Q: What surface of the target does this binder cover?

A: The target is a GH18 domain-containing protein from Bacteroidota, possibly just one domain of it. The binder, a nanobody, covers its N-terminal stretch, which runs from a small helix through a strand into a loop, and part of another strand nearby. All structures and binding outcomes here come from computation, and none is measured.

Q: The target sequence is: MFPDTFIALNPDKDYKPTSADSVQLYVTQLPSKPYHEIGILYISTKTNRYDAGVVNQNLAILKKVAAKHGADAIIRLDVTDFNIKGVAVSWE

The starting nanobody is: QVQLQESGGGLVQAGGSLRLSCAASRSNLEPWQINWYRQPPGMQRELVATIYDDDITLYADSVKGRFTISRDRARNTVYLQMNSLKPEDTGVYYCNARTIGAFRASMEQYWGQGTQVTVSS

A model of the two together, with the target as the first chain:
Amino acid sequence: MFPDTFIALNPDKDYKPTSADSVQLYVTQLPSKPYHEIGILYISTKTNRYDAGVVNQNLAILKKVAAKHGADAIIRLDVTDFNIKGVAVSWE
Amino acid sequence: QVQLQESGGGLVQAGGSLRLSCAASRSNLEPWQINWYRQPPGMQRELVATIYDDDITLYADSVKGRFTISRDRARNTVYLQMNSLKPEDTGVYYCNARTIGAFRASMEQYWGQGTQVTVSS
């Protein structure tokens, strides 16, 4: 089981879960299709050192958490030595 | 079970300031992620600010630069300093605590009863 780090922007709204494999990642670009933000994702790595294997595992966790809460994509994805954060969005 | 009590709400004129407090009983807030939500009149609750267990903070765009969330670990309390208040900030403000850690994270969260904030023009 992985930690559910999702913070709902609107806790009274329900979203149908999506598939983790379908969640798209956006770092610097924003999606060109219409979307709305549904939540915030955050994982603390508790390390001072970049490790590609840890980053890949944490990204997979973020996609699973985002999909569980109805996301189609994660935008503004920010990866540092200490944390990974992004905004979960749903296509309109 | 965590019990949360918000305080510090009230009536204030636009441009004024208020400081909300969220205090816990029966549990230490330190390992919890604390969120402030607000419910404007006739609307659903919306996220205002978040402070994680490592004290990283995030804010809704509508309050950035005006609101500051902080934690006083010694007093087991989280604060929301609200400056440059606008009529649009009117609503009931709720403290929300949830766990992130452990193998059953996200399964526990708790809400306070809310405190009314009214910003008059």

How do they meet?

A: Numbering runs sequentially along each chain, with no antibody scheme. In the binder's framework, Leu47 packs against target Ile7 and Leu9, Tyr37 and Trp111 meet Pro11, and Arg45 forms a salt bridge with Asp12. The binder's CDR1 reaches Ile7, CDR2 covers Ile40 and Tyr42, and Arg98 in CDR3 pairs with Asp4. Each mutant is compared with the baseline, the best design so far.

Q: What does D54Y do?

A: The mutant ranks lower. In CDR2, binder Asp54 hydrogen-bonds to target Tyr42, whereas the new tyrosine lies against target Lys46. That contact apparently does not make up for losing a carboxylate well suited to accept a bond from the Tyr42 hydroxyl.

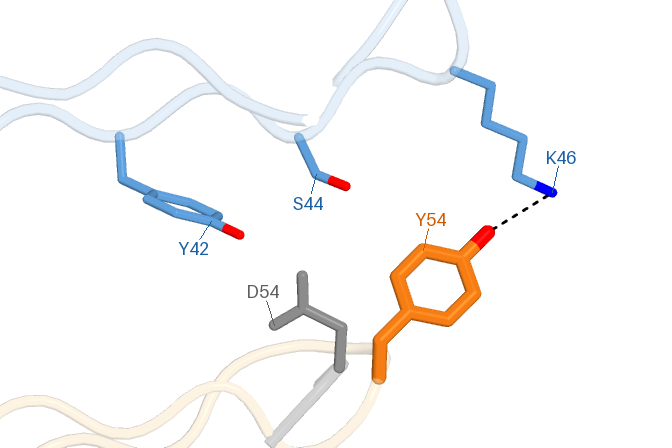
D54Y is shown near Tyr42, Ser44 and Lys46, with the old side chain gray, the new one orange and target residues blue. Dashes in these pictures mark polar contacts in a single prediction; the text goes by what most predictions agree on, which may be fewer bonds.

Q: What about N35F with F103Y?

A: Predicted binding is reduced. Binder Asn35 in CDR1 only grazes target Ile7, as Phe103 in CDR3 does Met1. The mutant has no reliable pose, so its contacts are unknown. A ring at 35 may crowd the interface, but this pair alone cannot assign the blame.

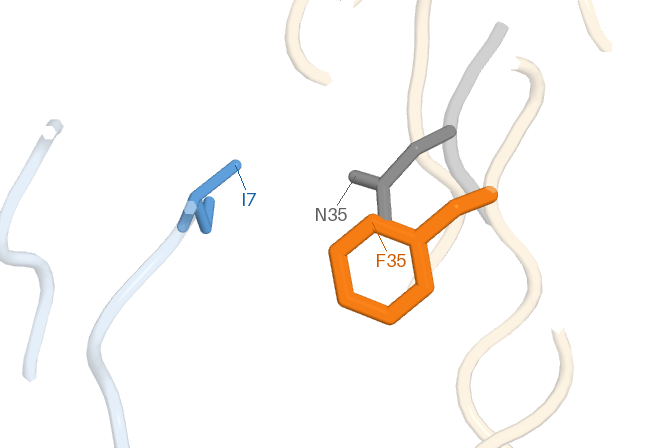
N35F is shown beside target Ile7.

Q: And Q33L with Y52V?

A: The predicted effect is strongly negative. Binder Gln33 in CDR1 rests on target Ile7, and Tyr52 in CDR2 on Tyr42. No dependable pose emerges for the mutant. Valine may be too short to replace an aromatic ring against Tyr42, though Leu33 could also contribute.

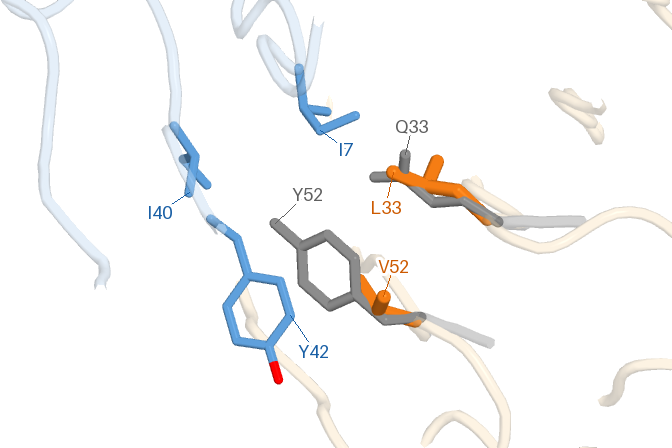
Y52V and Q33L are laid onto the earlier design's pose, near target Ile7, Ile40 and Tyr42.

Q: How does N35D with S106L fare?

A: It ranks much lower. Binder Asn35 lightly touches target Ile7, while Ser106 in CDR3 has no consistent partner, and the mutant cannot be placed with confidence. A negative charge beside hydrophobic Ile7 could be costly, but the leucine's effect is not separated from it.

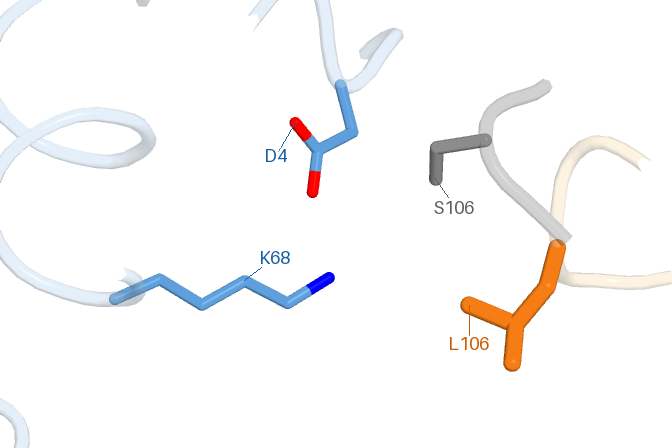
S106L is laid onto the earlier design's pose, with target Asp4 and Lys68.

Q: What if F103Y is made alone?

A: Predicted binding is essentially unchanged. Binder Phe103 only brushes target Met1, and tyrosine finds no lasting contact, so little is at stake. This points to N35F as the likelier cause of the earlier pair's decline. The starting design remains the baseline.

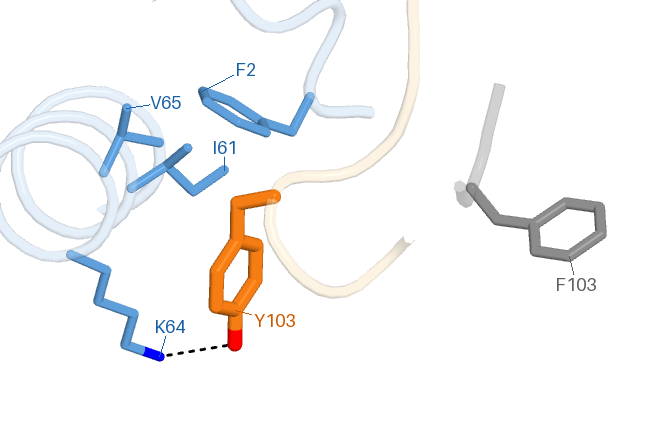
F103Y is shown with the old binder laid onto the new pose, alongside target Phe2, Ile61, Lys64 and Val65.

Q: What does R104M do next door?

A: The mutant ranks about level with the baseline. Binder Arg104 skims target Met1, while methionine packs against Pro3. A nonpolar chain suits a proline ring, but this contact at the edge of the site seems to add little.

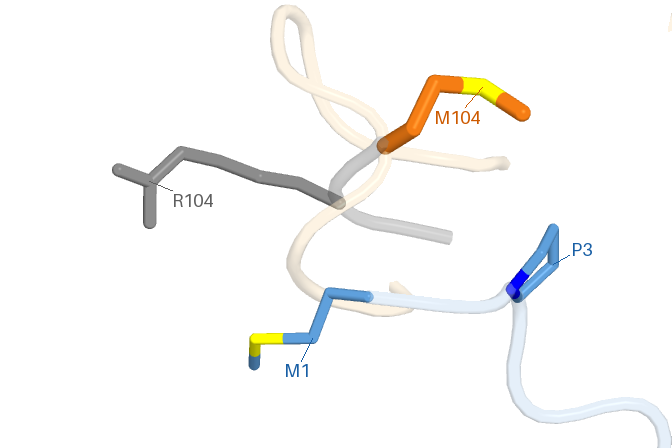
R104M is shown near target Met1 and Pro3.

Q: And L58R with R104T?

A: The modelled interface deteriorates sharply. Binder Leu58 in CDR2 sits against target Ile40, and Arg104 hardly reaches Met1. The mutant's pose is too uncertain to read. Since 104 tolerates methionine, a charge on hydrophobic Ile40 is the more plausible problem, though threonine is untested alone.

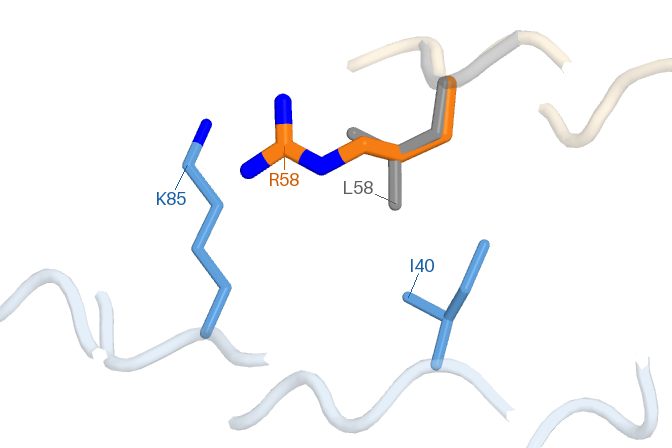
L58R is laid onto the earlier design's pose, near target Ile40 and Lys85.

Q: What happens with L58I and A102R?

A: Predicted binding is improved, and both replacements enter the baseline. Binder Ile58 keeps the hydrophobic contact that leucine makes with target Ile40. In CDR3, Ala102 has no regular partner, and arginine just reaches Met1. These small differences do not explain the gain or show which replacement supplies it.

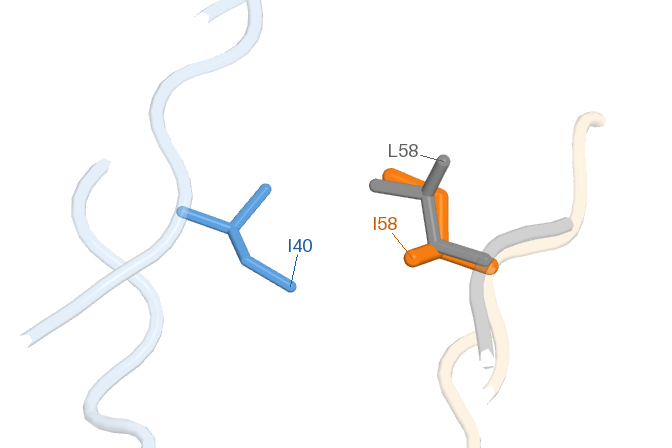
L58I is shown beside target Ile40.

Q: What is the effect of M107P?

A: The predicted effect is neutral, so the baseline stays. Neither methionine nor proline at this CDR3 position holds a contact with the target. Binder Phe103 now packs against target Phe2, perhaps because proline reshapes the loop, but with no evident benefit.

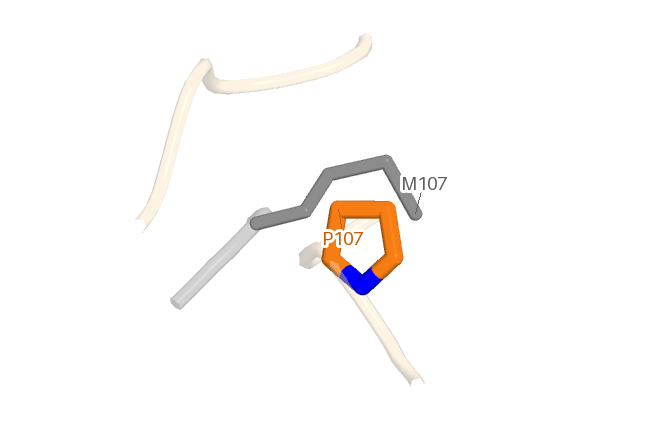
M107P is shown with no target residue close enough to draw.

Q: How about I58F with A105L?

A: The modelled interface improves, and this mutant becomes the baseline. Binder Ile58 contacts target Ile40, whereas phenylalanine spans both Ile40 and Leu9. A broad nonpolar ring suits this patch between two segments of the target. Position 105 in CDR3 has no stable contact before or after, which makes Phe58 the likelier source, without proving it.

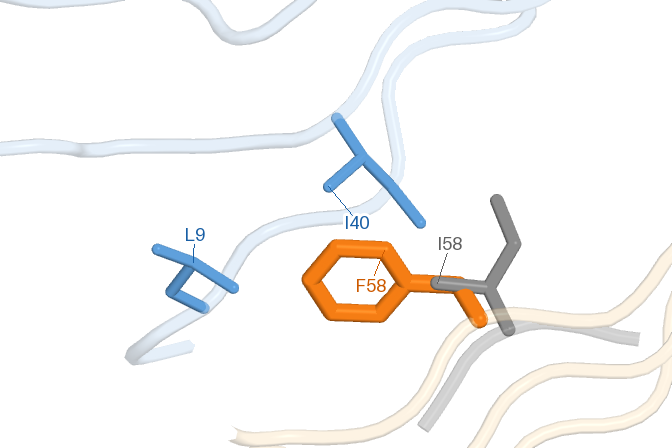
I58F is shown with target Leu9 and Ile40.

Q: And R104M together with S106Y?

A: The ranking hardly moves, and neither is kept. Binder Arg104 grazes target Met1 and Phe2, and methionine adds only a faint touch on Pro3. Tyr106, like serine, finds no steady partner. Extra bulk here apparently offers little when it does not settle on the target.

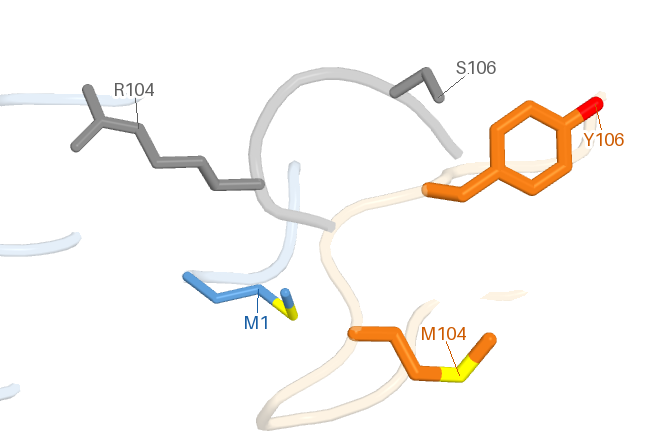
R104M and S106Y are shown with the old binder laid onto the new pose, near target Met1.

Q: What do I100L and F103G do?

A: Predicted binding stays about the same, as does the baseline. Binder Ile100 in CDR3 has no firm contact, and leucine only brushes target Pro3. Position 103 holds no contact as either residue, while binder Leu105 comes to rest on target Met1. Losing an entire ring so cheaply suggests that Phe103 contributes little.

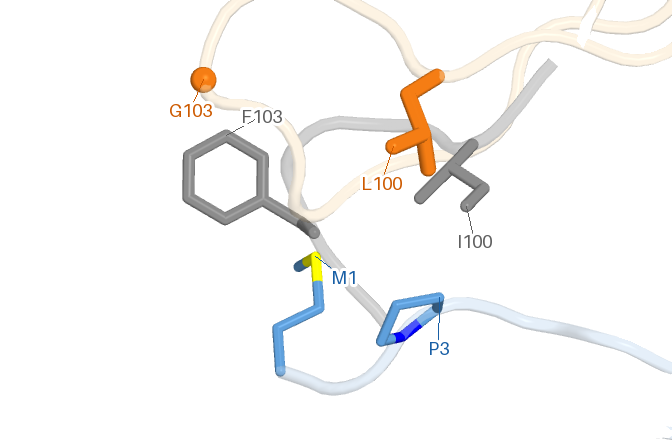
I100L and F103G are shown with target Met1 and Pro3.

Q: What about T50Y with R104P?

A: This mutant ranks far lower. Binder Thr50 in CDR2 packs against target Ile40, and tyrosine reaches Ile7 too. Pro104 gives up arginine's light touch on Met1 and Phe2. Binder Arg98 regains a salt bridge with target Asp4, absent in the current baseline, but binder Asp54 loses its hydrogen bond to Tyr42. The larger ring may displace CDR2, or proline may distort CDR3. Added contacts need not mean a better fit.

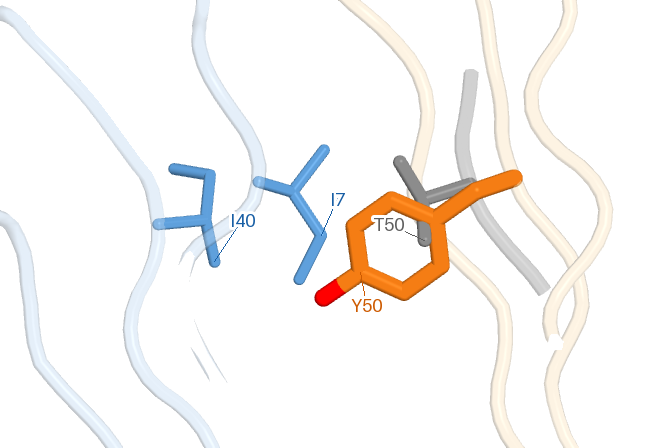
T50Y is shown near target Ile7 and Ile40.

Q: How does Q33P fare?

A: The predicted effect is positive, and Pro33 joins the baseline. In the preceding design, binder Gln33 only skims target Thr5 and Ile7, while proline packs against Asp4 and Ile7. Its compact ring probably fits this surface more snugly and may stiffen CDR1. As the only replacement, it earns the credit.

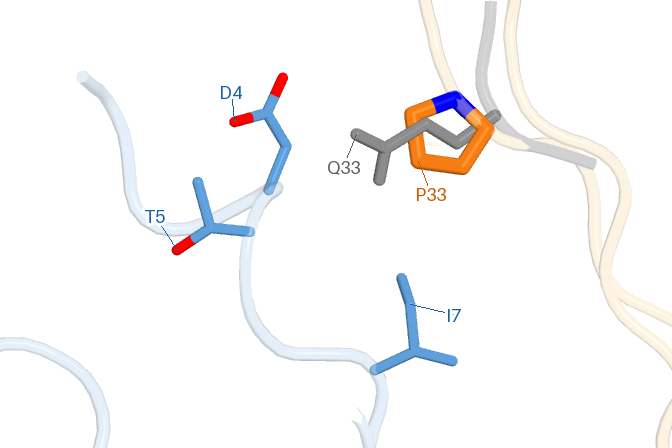
Q33P is shown with target Asp4, Thr5 and Ile7.

Q: And N35W with T50W?

A: Predicted binding is greatly reduced. Binder Asn35 now packs against target Ile7, and Thr50 against Ile40. With two tryptophans there is no trustworthy pose. Crowding is a reasonable guess, consistent with the earlier mutants carrying a ring at either position.

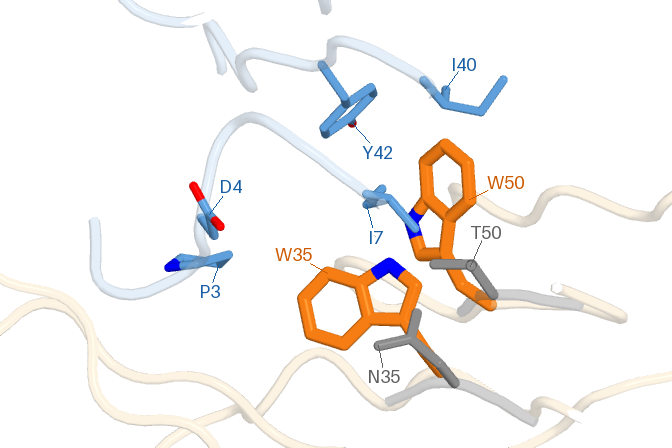
T50W and N35W are shown with target Pro3, Asp4, Ile7, Ile40 and Tyr42.

Q: What do Y52F and F58M give?

A: The modelled interface deteriorates. Binder Phe52 keeps tyrosine's contact with target Tyr42 and adds Ile7, while binder Met107 gains Pro3. Met58 stays on target Ile40 but trades Leu9 for Lys85. Losing Leu9 may outweigh the additions, although the missing hydroxyl at 52 could also matter.

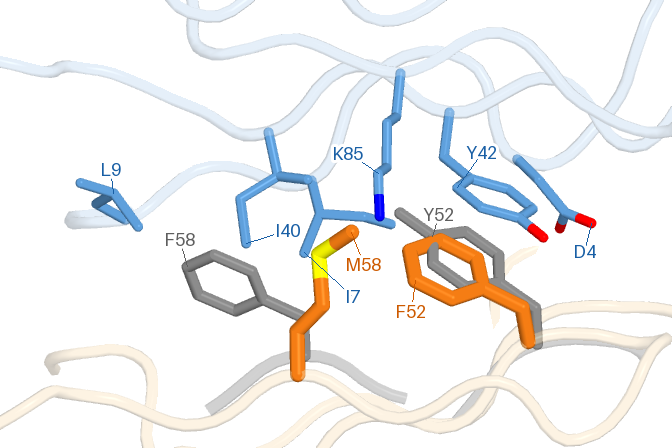
Y52F and F58M are shown with target Asp4, Ile7, Leu9, Ile40, Tyr42 and Lys85.

Q: And F58L with S106N?

A: It ranks lower than the baseline. Binder Leu58 retains target Ile40 but no longer reaches Leu9, and position 106 remains without a steady partner. The salt bridge between binder Arg98 and target Asp4 returns without rescuing the mutant. Again the decline accompanies loss of Leu9, supporting a role for the ring at 58.

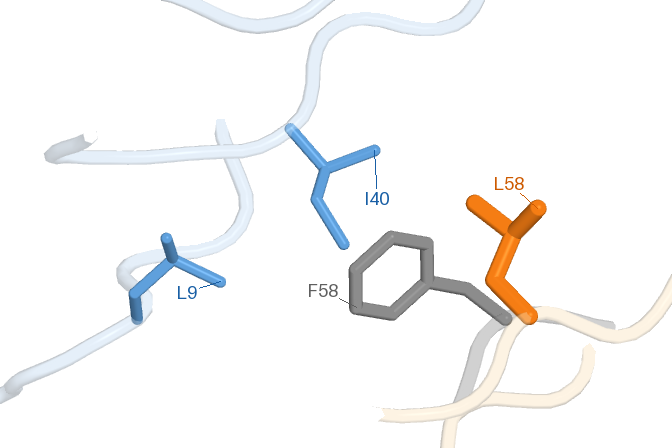
F58L is shown near target Leu9 and Ile40.

Q: What about P33I with R98K?

A: Predicted binding is about unchanged, so the baseline stands. Binder Ile33 keeps target Ile7 and contacts Thr5 in place of Asp4. Binder Arg98 hydrogen-bonds to the backbone of target Phe6, and lysine bonds to the backbones of both Asp4 and Phe6. Binder Ile100 also settles on target Pro3. Both replacements preserve the general chemistry, though opposing effects could cancel.

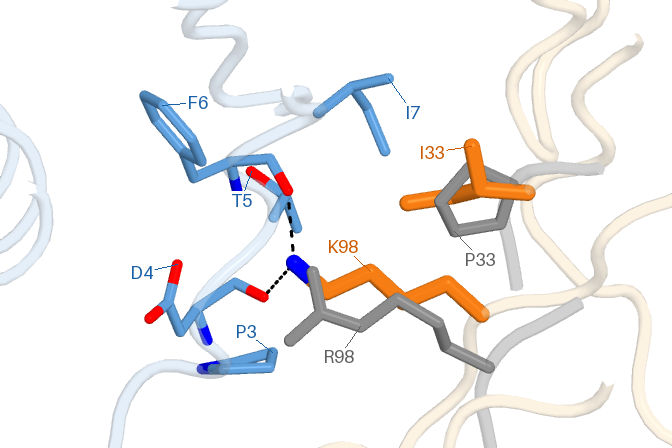
R98K and P33I are shown with target Pro3, Asp4, Thr5, Phe6 and Ile7.

Q: Which design is best overall?

A: The one carrying Q33P, L58F, A102R and A105L. It ranks far higher than the start and has a confidently predicted interface.

Its sequence is: QVQLQESGGGLVQAGGSLRLSCAASRSNLEPWPINWYRQPPGMQRELVATIYDDDITFYADSVKGRFTISRDRARNTVYLQMNSLKPEDTGVYYCNARTIGRFRLSMEQYWGQGTQVTVSS

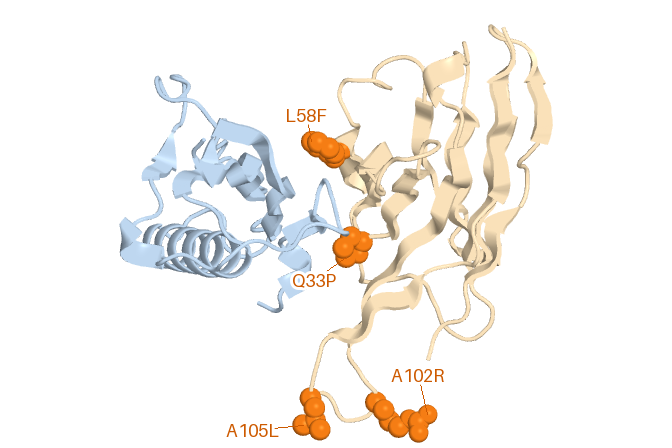
The final complex is shown with the target pale blue, the binder pale orange and side chains that differ from the start as orange spheres.

Q: What does this target want from a binder?

A: The predictions favor nonpolar cover for target Ile7, Leu9 and Ile40. On the binder, that means phenylalanine at 58, spanning Leu9 and Ile40, and proline at 33 against Ile7, where isoleucine is comparable when paired with Lys98. Target Tyr42 is met by binder Tyr52 and Ile56, with Asp54 as its hydrogen-bond partner. A basic side chain at binder position 98 bonds to the target's Phe6 backbone.

The framework contacts persist from start to finish, though no mutant tests them. Binder Leu47 packs on target Ile7 and Leu9 and pairs backbones with Leu9, Tyr37 bonds to the Ala8 backbone, and Arg45 forms a salt bridge with Asp12, beside Gln44. Binder Tyr37, Arg45 and Trp111 surround target Pro11.

The predictions favor keeping binder Asn35 and Thr50 small and uncharged. They argue against tyrosine at 54 and, on evidence from paired replacements, against rings at 35 or 50, charge at 35 or 58, valine at 52, and giving up the ring at 58. Binder positions 100 to 107 accept several replacements, but their light contacts with the target's N-terminus bring no clear predicted gain alone.